# Mutations in a minibinder against an ASCH domain protein

The target was an ASCH domain protein from Bacillota.

Target sequence: MEDLKSWLEQAGEPVEETCFVPGEAPQFPYIVFLDTVERVGGDTKNMAKQHSVAVERYSDGPEDNLQLEALFDKQAIKYTKDRQWLSNEECFLTIYNFEIFEREVL

Starting binder sequence: GRIRVTGIEGIPEEMRPIAYQIAELMVQLRRDPGNRAIRRELQEALAELRQAMRNAGIAKPVRLTVEIDQ

Here is the predicted structure of the unmutated complex.
Amino acid sequence: MEDLKSWLEQAGEPVEETCFVPGEAPQFPYIVFLDTVERVGGDTKNMAKQHSVAVERYSDGPEDNLQLEALFDKQAIKYTKDRQWLSNEECFLTIYNFEIFEREVL
Amino acid sequence: GRIRVTGIEGIPEEMRPIAYQIAELMVQLRRDPGNRAIRRELQEALAELRQAMRNAGIAKPVRLTVEIDQ
């Protein structure tokens, strides 16, 4: 997976890393993701990057985006899934957390 | 560990303290993903950055990737 944004966009909903352009958030449903990277490896050359990804889906109804979950399943990604109601925002927030590894080319 | 923030170059220097606050909150949230207090703080910091960028006439997405070095 080379580009997280393009990959997640295959779920058919708007996607942006961190946040959408100020004042231009899409109508529900939409997806925001956070990407935290740590270099991991068996030596000092940093042979792999570990991405800790939080995918946050905001929606006005409780239904899941099955295309999004299929993206995770197709890659055999082990993820946690949690849903909560955000009363101030009047929406559901569904959060997927997982880790993926990217090998550094050397 | 040390934190490096990718994407910081697109943010005016006076706004970078907010961006580093956001990066720190992202690391905290990674460690405790269901923590609503941390998420709320993160959303508040993002809102502050968005407002500052709007005031400066900058209309582009904020894209920050946090790297953790040991």

All structures and binding outcomes here are computed predictions, with no experimental measurements behind them.

## 1. p.Ile18Leu and p.Ala59Asn

The mutant with p.Ile18Leu and p.Ala59Asn had higher predicted affinity than the starting sequence. Binder position 18, in the first helix, made no steady target contact with either side chain. In the binder loop, Ala59 had grazed target Val21, and Asn59 also reached target Pro22. Elsewhere, binder Arg36 traded a hydrogen bond to target Gln84 for a salt bridge with target Asp82. Neither mutation could be credited alone, and both entered the parent sequence, the design used for further mutation.

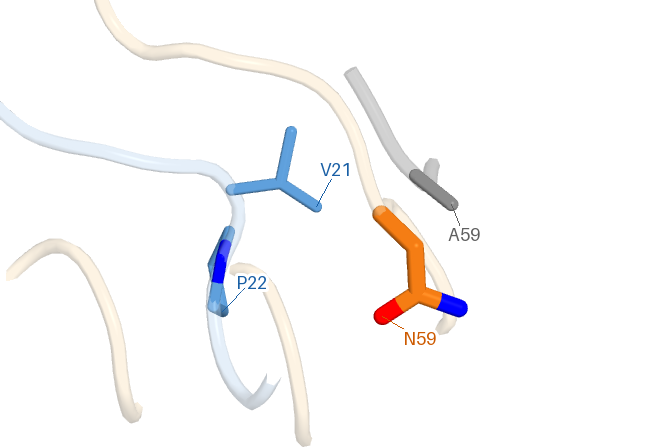
Binder mutation p.Ala59Asn, with the old side chain in gray, the new one in orange, and target Val21 and Pro22 in blue. Throughout, dashed lines are the polar contacts of just the one model drawn; the discussion ignores those that don't recur across predictions.

## 2. p.Met26Ile and p.Lys60Pro

With p.Met26Ile and p.Lys60Pro, the binder was predicted to grip the target worse. Its first-helix Met26 had rested against target Leu34, while its loop residue Lys60 had brushed target Val21 and Pro22. The mutant could not be placed reliably on the target. A β-branched residue in the helix or a rigid proline in the loop may have disturbed the fit. Neither was kept.

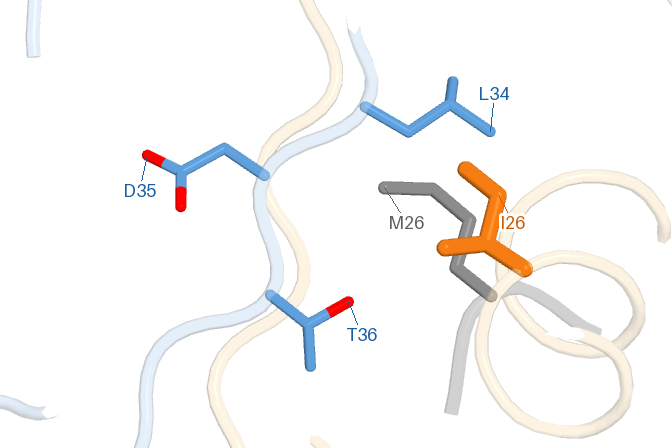
Binder mutation p.Met26Ile beside target Leu34, Asp35 and Thr36.

## 3. p.Asn59Gln and p.Lys60Pro

Carrying p.Asn59Gln and p.Lys60Pro, the binder formed a weaker predicted interaction than the parent sequence. Both loop positions had lightly touched target Val21 and Pro22, and no dependable binding geometry emerged after mutation. The recurrence of binder Pro60 suggested an unfavorable backbone restriction, although it was not tested alone. The pair was discarded.

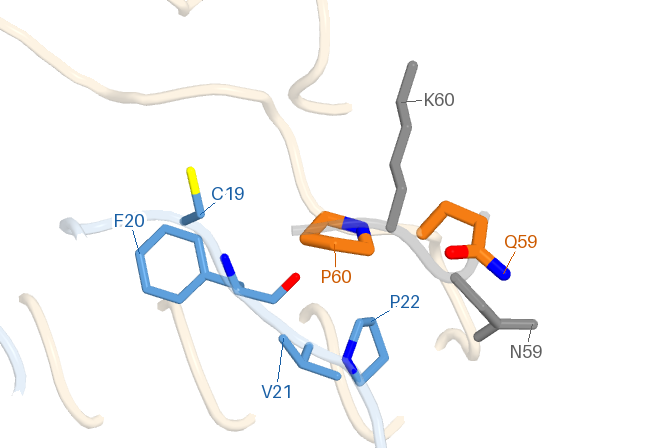
Binder mutations p.Lys60Pro and p.Asn59Gln near target Cys19, Phe20, Val21 and Pro22.

## 4. p.Leu46Ile

For p.Leu46Ile, the computed result was a large gain in binding over the parent sequence. In the binder's second helix, Leu46 had lain against target Thr18, whereas Ile46 met both Thr18 and Cys19. One turn along, binder Arg50 gained hydrogen bonds to the backbone of target Phe20 and Val21. Moving the side-chain branch toward the backbone probably seated the helix better against this target loop. The mutation was retained.

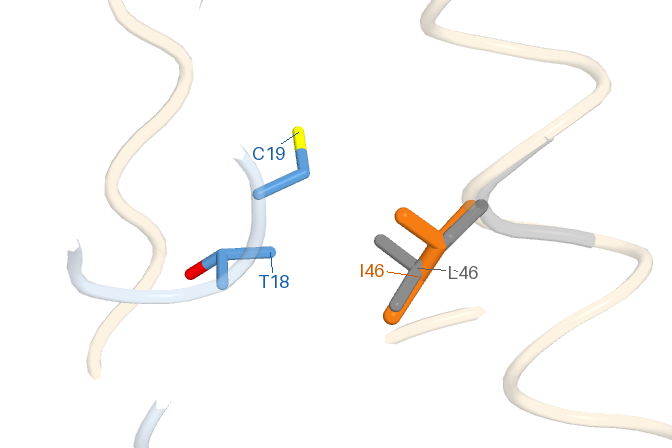
Binder mutation p.Leu46Ile beside target Thr18 and Cys19.

## 5. p.Lys60Arg, p.Pro61Leu and p.Glu67Val

The mutant with p.Lys60Arg, p.Pro61Leu and p.Glu67Val had far lower predicted affinity than the parent sequence. In the binder loop, Arg60 grazed only target Val21, while Leu61 kept proline's contact with that residue and added target Glu16. In the binder's second strand, Glu67 had formed a salt bridge with target Lys49, but Val67 merely skimmed target Val37.

Binder Ile68 gained a backbone hydrogen bond with target Arg39, and binder Gln43 lost its hydrogen bond to target Glu56. Lost polar pairing or a loosened loop may have outweighed the additions. None of the mutations was kept.

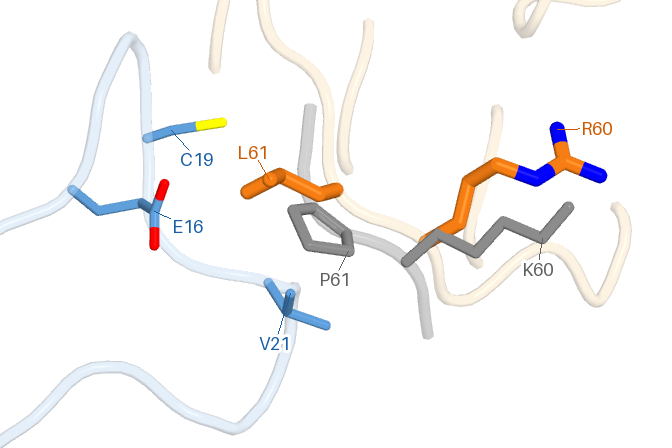
Binder mutations p.Pro61Leu and p.Lys60Arg with target Glu16, Cys19 and Val21.

## 6. p.Val66Thr and p.Gln70Met

With p.Val66Thr and p.Gln70Met, the modelled grip on the target was much worse. Binder Thr66 preserved valine's backbone hydrogen bonds to target Asp35 and Val37 and its packing against target Thr36. At the binder's terminus, Gln70 had packed and hydrogen-bonded with target Glu38, whereas Met70 scarcely reached target Arg39. That loss, or the cost of burying a hydroxyl at position 66, could explain the result, despite a new hydrogen bond from binder Arg30 to target Gln50. Both mutations were dropped.

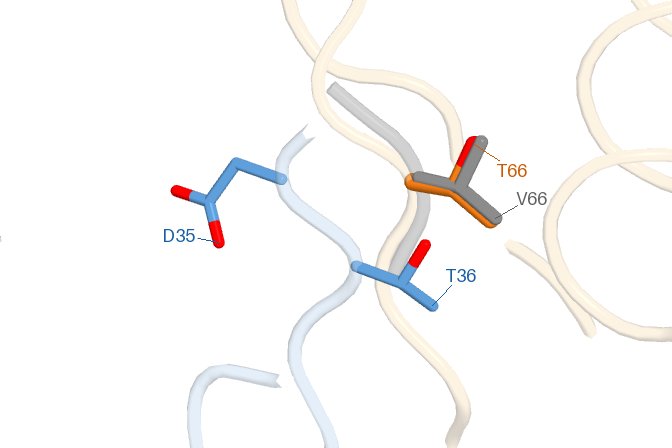
Binder mutation p.Val66Thr beside target Asp35 and Thr36.

## 7. p.Arg4Ala and p.Glu67Lys

Carrying p.Arg4Ala and p.Glu67Lys, the binder was predicted to interact far more weakly than the parent sequence. Alanine removed a first-strand positive charge that had sat near target Arg39, but lysine reversed the charge that had paired with target Lys49. Repulsion from this basic patch was a plausible cause, though no reliable complex was available to support it. The parent sequence stood.

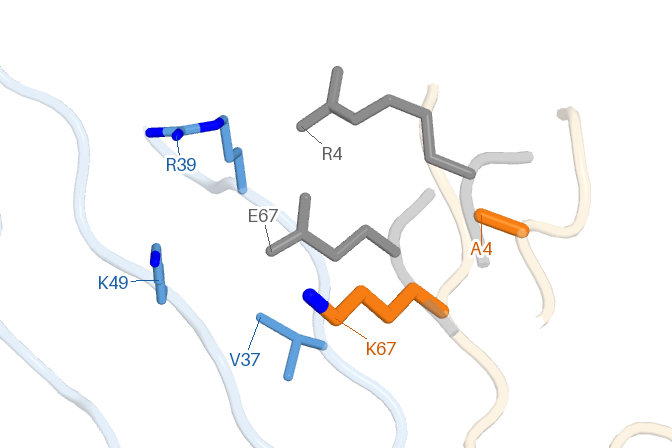
Binder mutations p.Glu67Lys and p.Arg4Ala with target Val37, Arg39 and Lys49.

## 8. p.Met26Ile, p.Ile58Asn and p.Val62Phe

For p.Met26Ile, p.Ile58Asn and p.Val62Phe, predicted binding showed a large loss relative to the parent sequence. Binder Met26 had contacted target Leu34. In the binder loop, Ile58 had grazed target Pro22, and Val62 had skimmed target Glu17, Thr18 and Cys19. The mutant's placement was uncertain. Phenylalanine may have crowded the target loop, but replacing methionine or making position 58 polar could also have mattered. All were discarded.

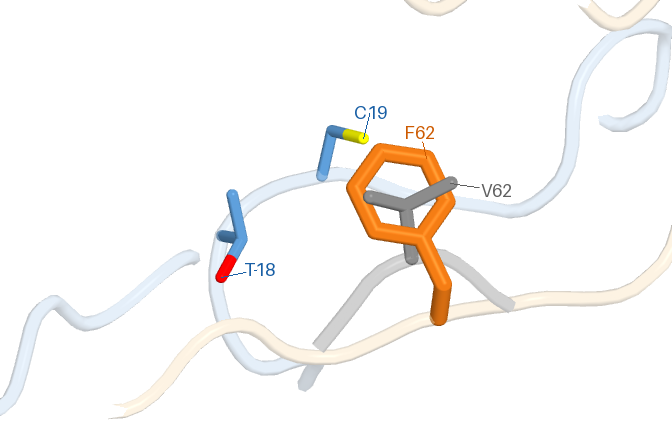
Binder mutation p.Val62Phe, laid onto the parent's pose, with target Thr18 and Cys19.

## 9. p.Arg39Tyr and p.Ile46Tyr

The mutant with p.Arg39Tyr and p.Ile46Tyr had much lower computed affinity than the parent sequence. On the second helix, binder Arg39 had formed a salt bridge with target Glu56 and leaned on target Ile95, while binder Ile46 had fitted against target Thr18 and Cys19. No trustworthy arrangement was found for the mutant. Given the sensitivity of position 46 to shape, an aromatic ring there may have been too bulky. Neither tyrosine was retained.

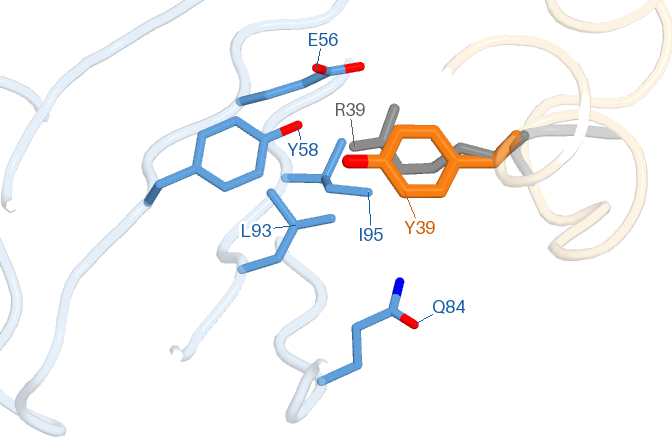
Binder mutation p.Arg39Tyr, laid onto the parent's pose, with target Glu56, Tyr58, Gln84, Leu93 and Ile95.

## 10. p.Arg30Ala and p.Ala45Val

With p.Arg30Ala and p.Ala45Val, the binder was expected to grip the target better. Its first-helix Ala30 still touched target Thr36 but gave up arginine's salt bridge with target Glu38 and its packing and hydrogen bond with target Ser52. Binder Arg31 took over the bridge, and binder Arg4 no longer lay near the like-charged target Arg39. Second-helix position 45 had no steady target contact before or after. Compensation by the neighboring arginine perhaps made Arg30 dispensable, but the gain could not be assigned to either mutation. Both were carried forward.

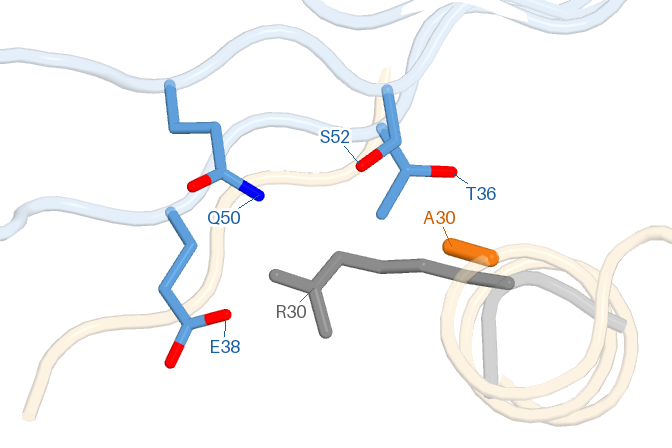
Binder mutation p.Arg30Ala with target Thr36, Glu38, Gln50 and Ser52.

## 11. p.Met53Tyr and p.Lys60Tyr

Carrying p.Met53Tyr and p.Lys60Tyr, the binder formed a far weaker modelled interaction than the parent sequence. Its second-helix Tyr53 pressed against target Pro22, which methionine had only brushed. Binder Tyr60 kept a glancing contact with target Val21 but lost that with Pro22. These modest shifts did not explain so large a decline. The pair was dropped.

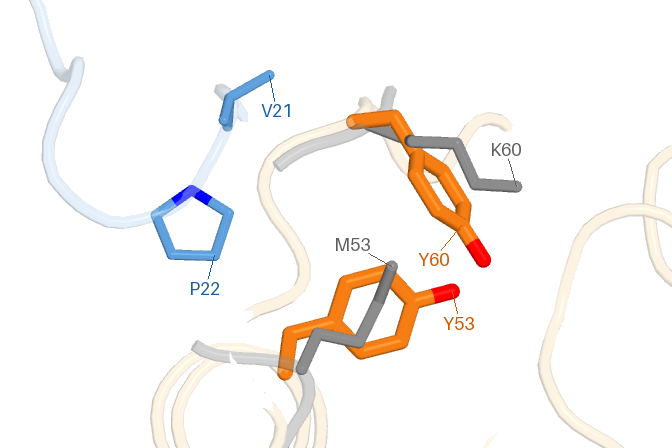
Binder mutations p.Lys60Tyr and p.Met53Tyr near target Val21 and Pro22.

## 12. p.Lys60Val and p.Val66Asn

For p.Lys60Val and p.Val66Asn, the result was a loss of predicted binding relative to the parent sequence. Binder Val60 grazed target Val21 and Pro22 as lysine had. Binder Asn66 maintained the strand pairing and contact with target Thr36, but binder Arg31 lost its salt bridge with target Glu38. As with threonine, a polar residue at position 66 accompanied a decline despite intact backbone bonds, suggesting a nonpolar preference that neither mutant isolated. The parent sequence was unchanged.

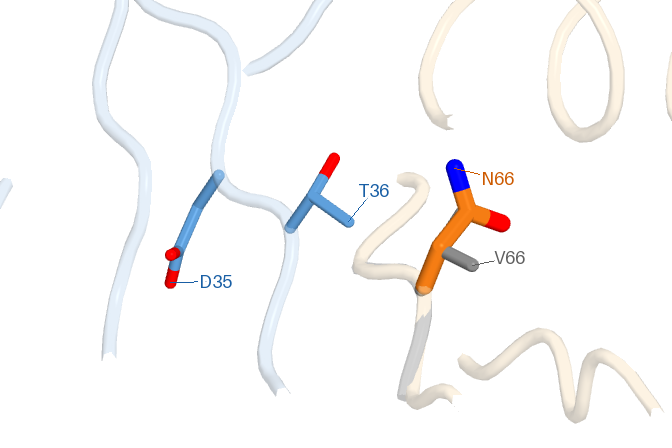
Binder mutation p.Val66Asn beside target Asp35 and Thr36.

## 13. p.Val5Ile and p.Asn55Asp

The mutant with p.Val5Ile and p.Asn55Asp had higher predicted affinity than the parent sequence. Neither binder position, in the first strand and second helix respectively, steadily touched the target before or after, so contacts did not explain the gain. An indirect effect of internal packing or charge was possible. Both mutations were retained.

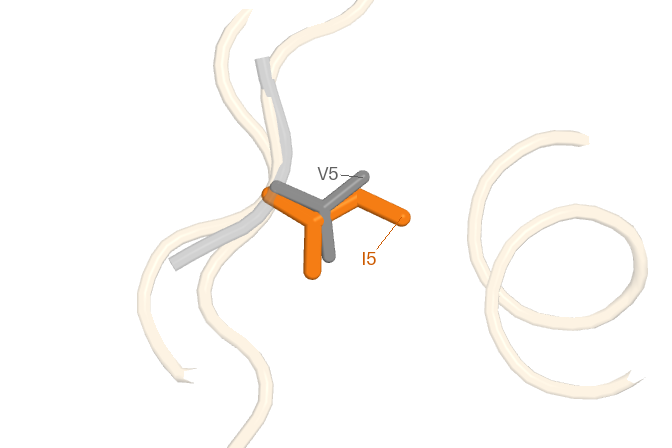
Binder mutation p.Val5Ile, with no target residue close enough to be drawn.

## 14. p.Leu64Tyr and p.Asp69Glu

With p.Leu64Tyr and p.Asp69Glu, the binder's predicted grip was far worse. Its loop residue Leu64 had made a backbone hydrogen bond to target Thr18, whereas Tyr64 only skimmed target Glu17 and Thr18. Its second-strand Glu69 lost aspartate's salt bridge with target Arg39 despite keeping the charge. Binder Arg63 gained a salt bridge with target Glu17, while binder Arg50 lost a hydrogen bond to the backbone of target Glu24. Either larger side chain may have upset the local geometry, and neither was kept.

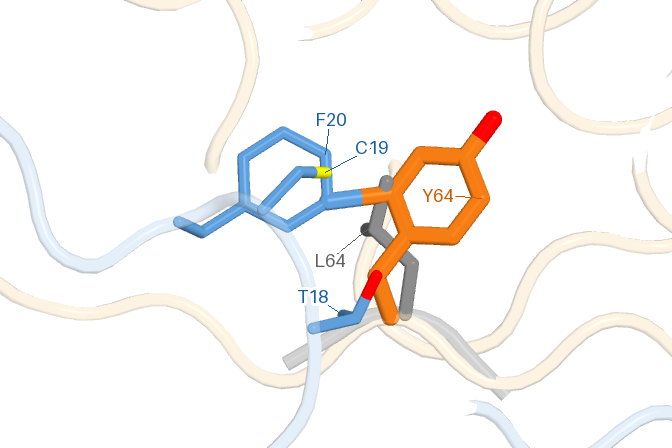
Binder mutation p.Leu64Tyr with target Thr18, Cys19 and Phe20.

## 15. p.Gly1Ser, p.Thr6Arg and p.Gly10Asn

Carrying p.Gly1Ser, p.Thr6Arg and p.Gly10Asn, the binder formed a stronger predicted interaction than the parent sequence. Its loop positions 1 and 10 remained without steady target contacts. Its first-strand Thr6 had also had none, and Arg6 brought a positive charge near target Lys49, normally an unfavorable pairing. The contacts thus left the gain unexplained, although replacing glycines might have steadied the backbone. All three mutations were carried forward.

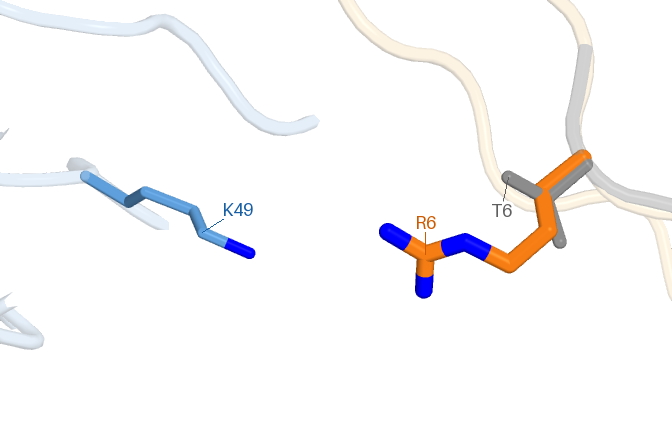
Binder mutation p.Thr6Arg near target Lys49.

## 16. p.Arg39Leu and p.Arg54Ser

For p.Arg39Leu and p.Arg54Ser, computed binding was roughly at parity with the parent sequence. In the second helix, binder Leu39 stayed against target Ile95 but forfeited the salt bridge with target Glu56. Binder Ser54 settled against target Pro22, where arginine had grazed Pro22 and Gly23, and binder Gln43 gained a hydrogen bond to target Tyr58. Either the bridge contributed little or the new contacts offset its loss, it seemed. The mutations were not adopted.

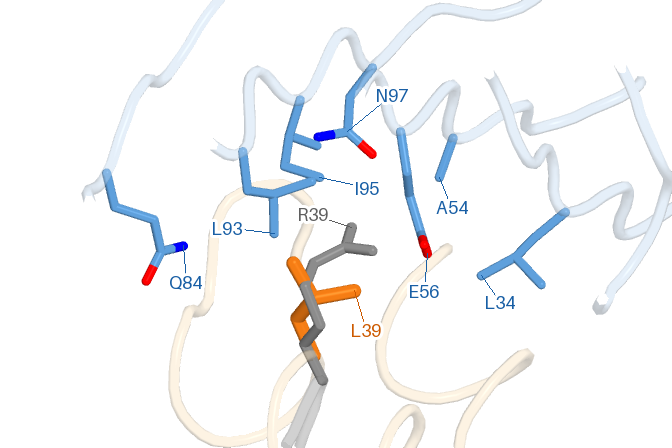
Binder mutation p.Arg39Leu amid target residues including Leu34, Glu56 and Ile95.

## 17. p.Val62Arg

The p.Val62Arg mutant had far lower predicted affinity than the parent sequence. In the binder loop, Val62 had nestled against target Cys19, whereas Arg62 only brushed target Glu17. Binder Arg50 lost its hydrogen bond to the backbone of target Val21, and binder Arg63 and Thr65 lost packing against target Glu16 and Asp35, respectively. A long, charged side chain apparently could not occupy this compact site and unsettled the surrounding interface. It was discarded.

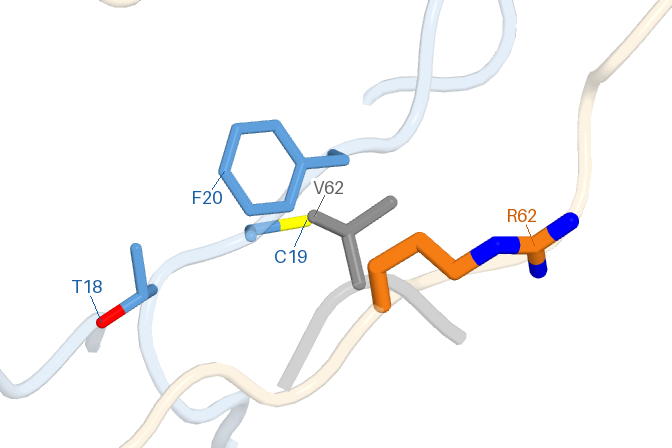
Binder mutation p.Val62Arg with target Thr18, Cys19 and Phe20.

## 18. p.Ala30Lys

With p.Ala30Lys, the binder was predicted to grip the target about as well as before. Its Lys30 kept the contact with target Thr36 and added packing against target Ser52 and a salt bridge with target Glu38. The cost of desolvating and ordering a flexible charged side chain may have cancelled the benefit, consistent with the earlier dispensability of arginine here. Alanine remained.

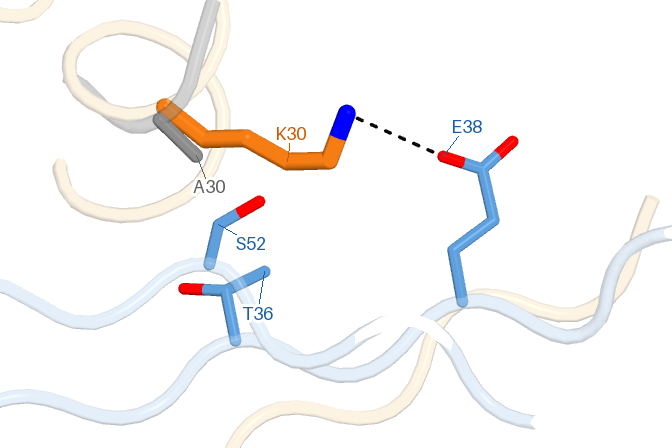
Binder mutation p.Ala30Lys with target Thr36, Glu38 and Ser52.

## 19. p.Asn59Val, p.Lys60Leu and p.Arg63His

Carrying p.Asn59Val, p.Lys60Leu and p.Arg63His, the binder formed a modelled interaction that about matched that of the parent sequence. Its loop positions 59 and 60 still grazed target Val21 and Pro22. Binder His63 kept arginine's packing against target Glu16 and Glu17, replaced the Glu16 salt bridge with a hydrogen bond, and removed a like charge near target Lys5. Reduced attraction and reduced repulsion may have balanced. The parent sequence was kept.

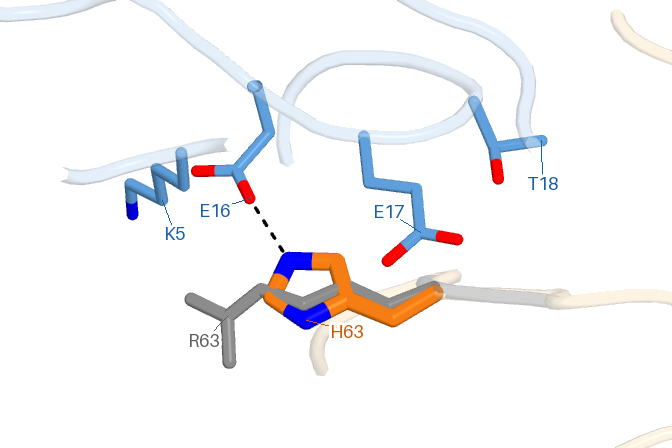
Binder mutation p.Arg63His with target Lys5, Glu16, Glu17 and Thr18.

## The resulting design and the target's preferences

The best design was mutant 15: SRIRIRGIENIPEEMRPLAYQIAELMVQLARDPGNRAIRRELQEVIAELRQAMRDAGINKPVRLTVEIDQ

It carried p.Gly1Ser, p.Val5Ile, p.Thr6Arg, p.Gly10Asn, p.Ile18Leu, p.Arg30Ala, p.Ala45Val, p.Leu46Ile, p.Asn55Asp and p.Ala59Asn. Its interface was confidently modelled, and its predicted binding far exceeded that of the starting sequence.

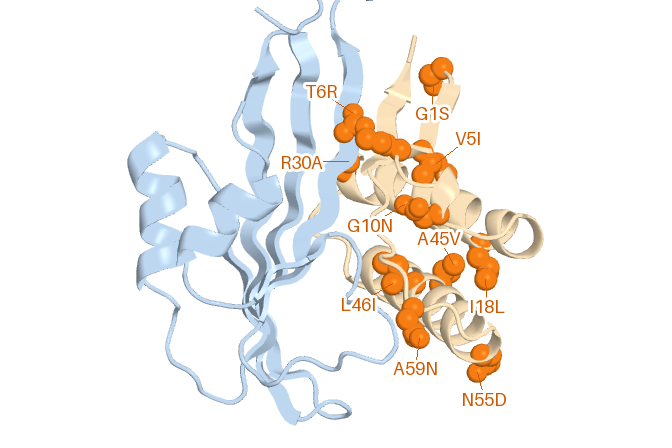
The whole final complex, with the target in pale blue, the binder in pale orange, and side chains that differ from the start as orange spheres.

Against the target loop from Thr18 to Pro22, the predictions favored compact hydrophobic binder residues, Ile46 and Val62, with Arg50 donating hydrogen bonds to the target backbone and Leu64 adding a backbone hydrogen bond. Positions 46 and 62 had the clearest support, from single mutations.

Along target Asp35 to Val37, they favored backbone pairing through binder Val66 and Ile68, preferably with a nonpolar side chain at 66. Acidic binder Glu67 and Asp69 appeared to suit the basic target Lys49 and Arg39, and binder Met26 covered target Leu34, although this evidence came from combined mutations. Binder Arg36, Arg39 and Arg63 paired with target Asp82, Glu56 and Glu16, but the latter two bridges could be exchanged for other contacts, and alanine sufficed at binder position 30.

The predictions argued against arginine at binder position 62 and, less directly, against aromatic residues at 46, 62 and 64, proline at 60, isoleucine at 26, and removal of the acid at 67. Several gains accompanied mutations away from the interface, while added contacts alone did not ensure stronger predicted binding.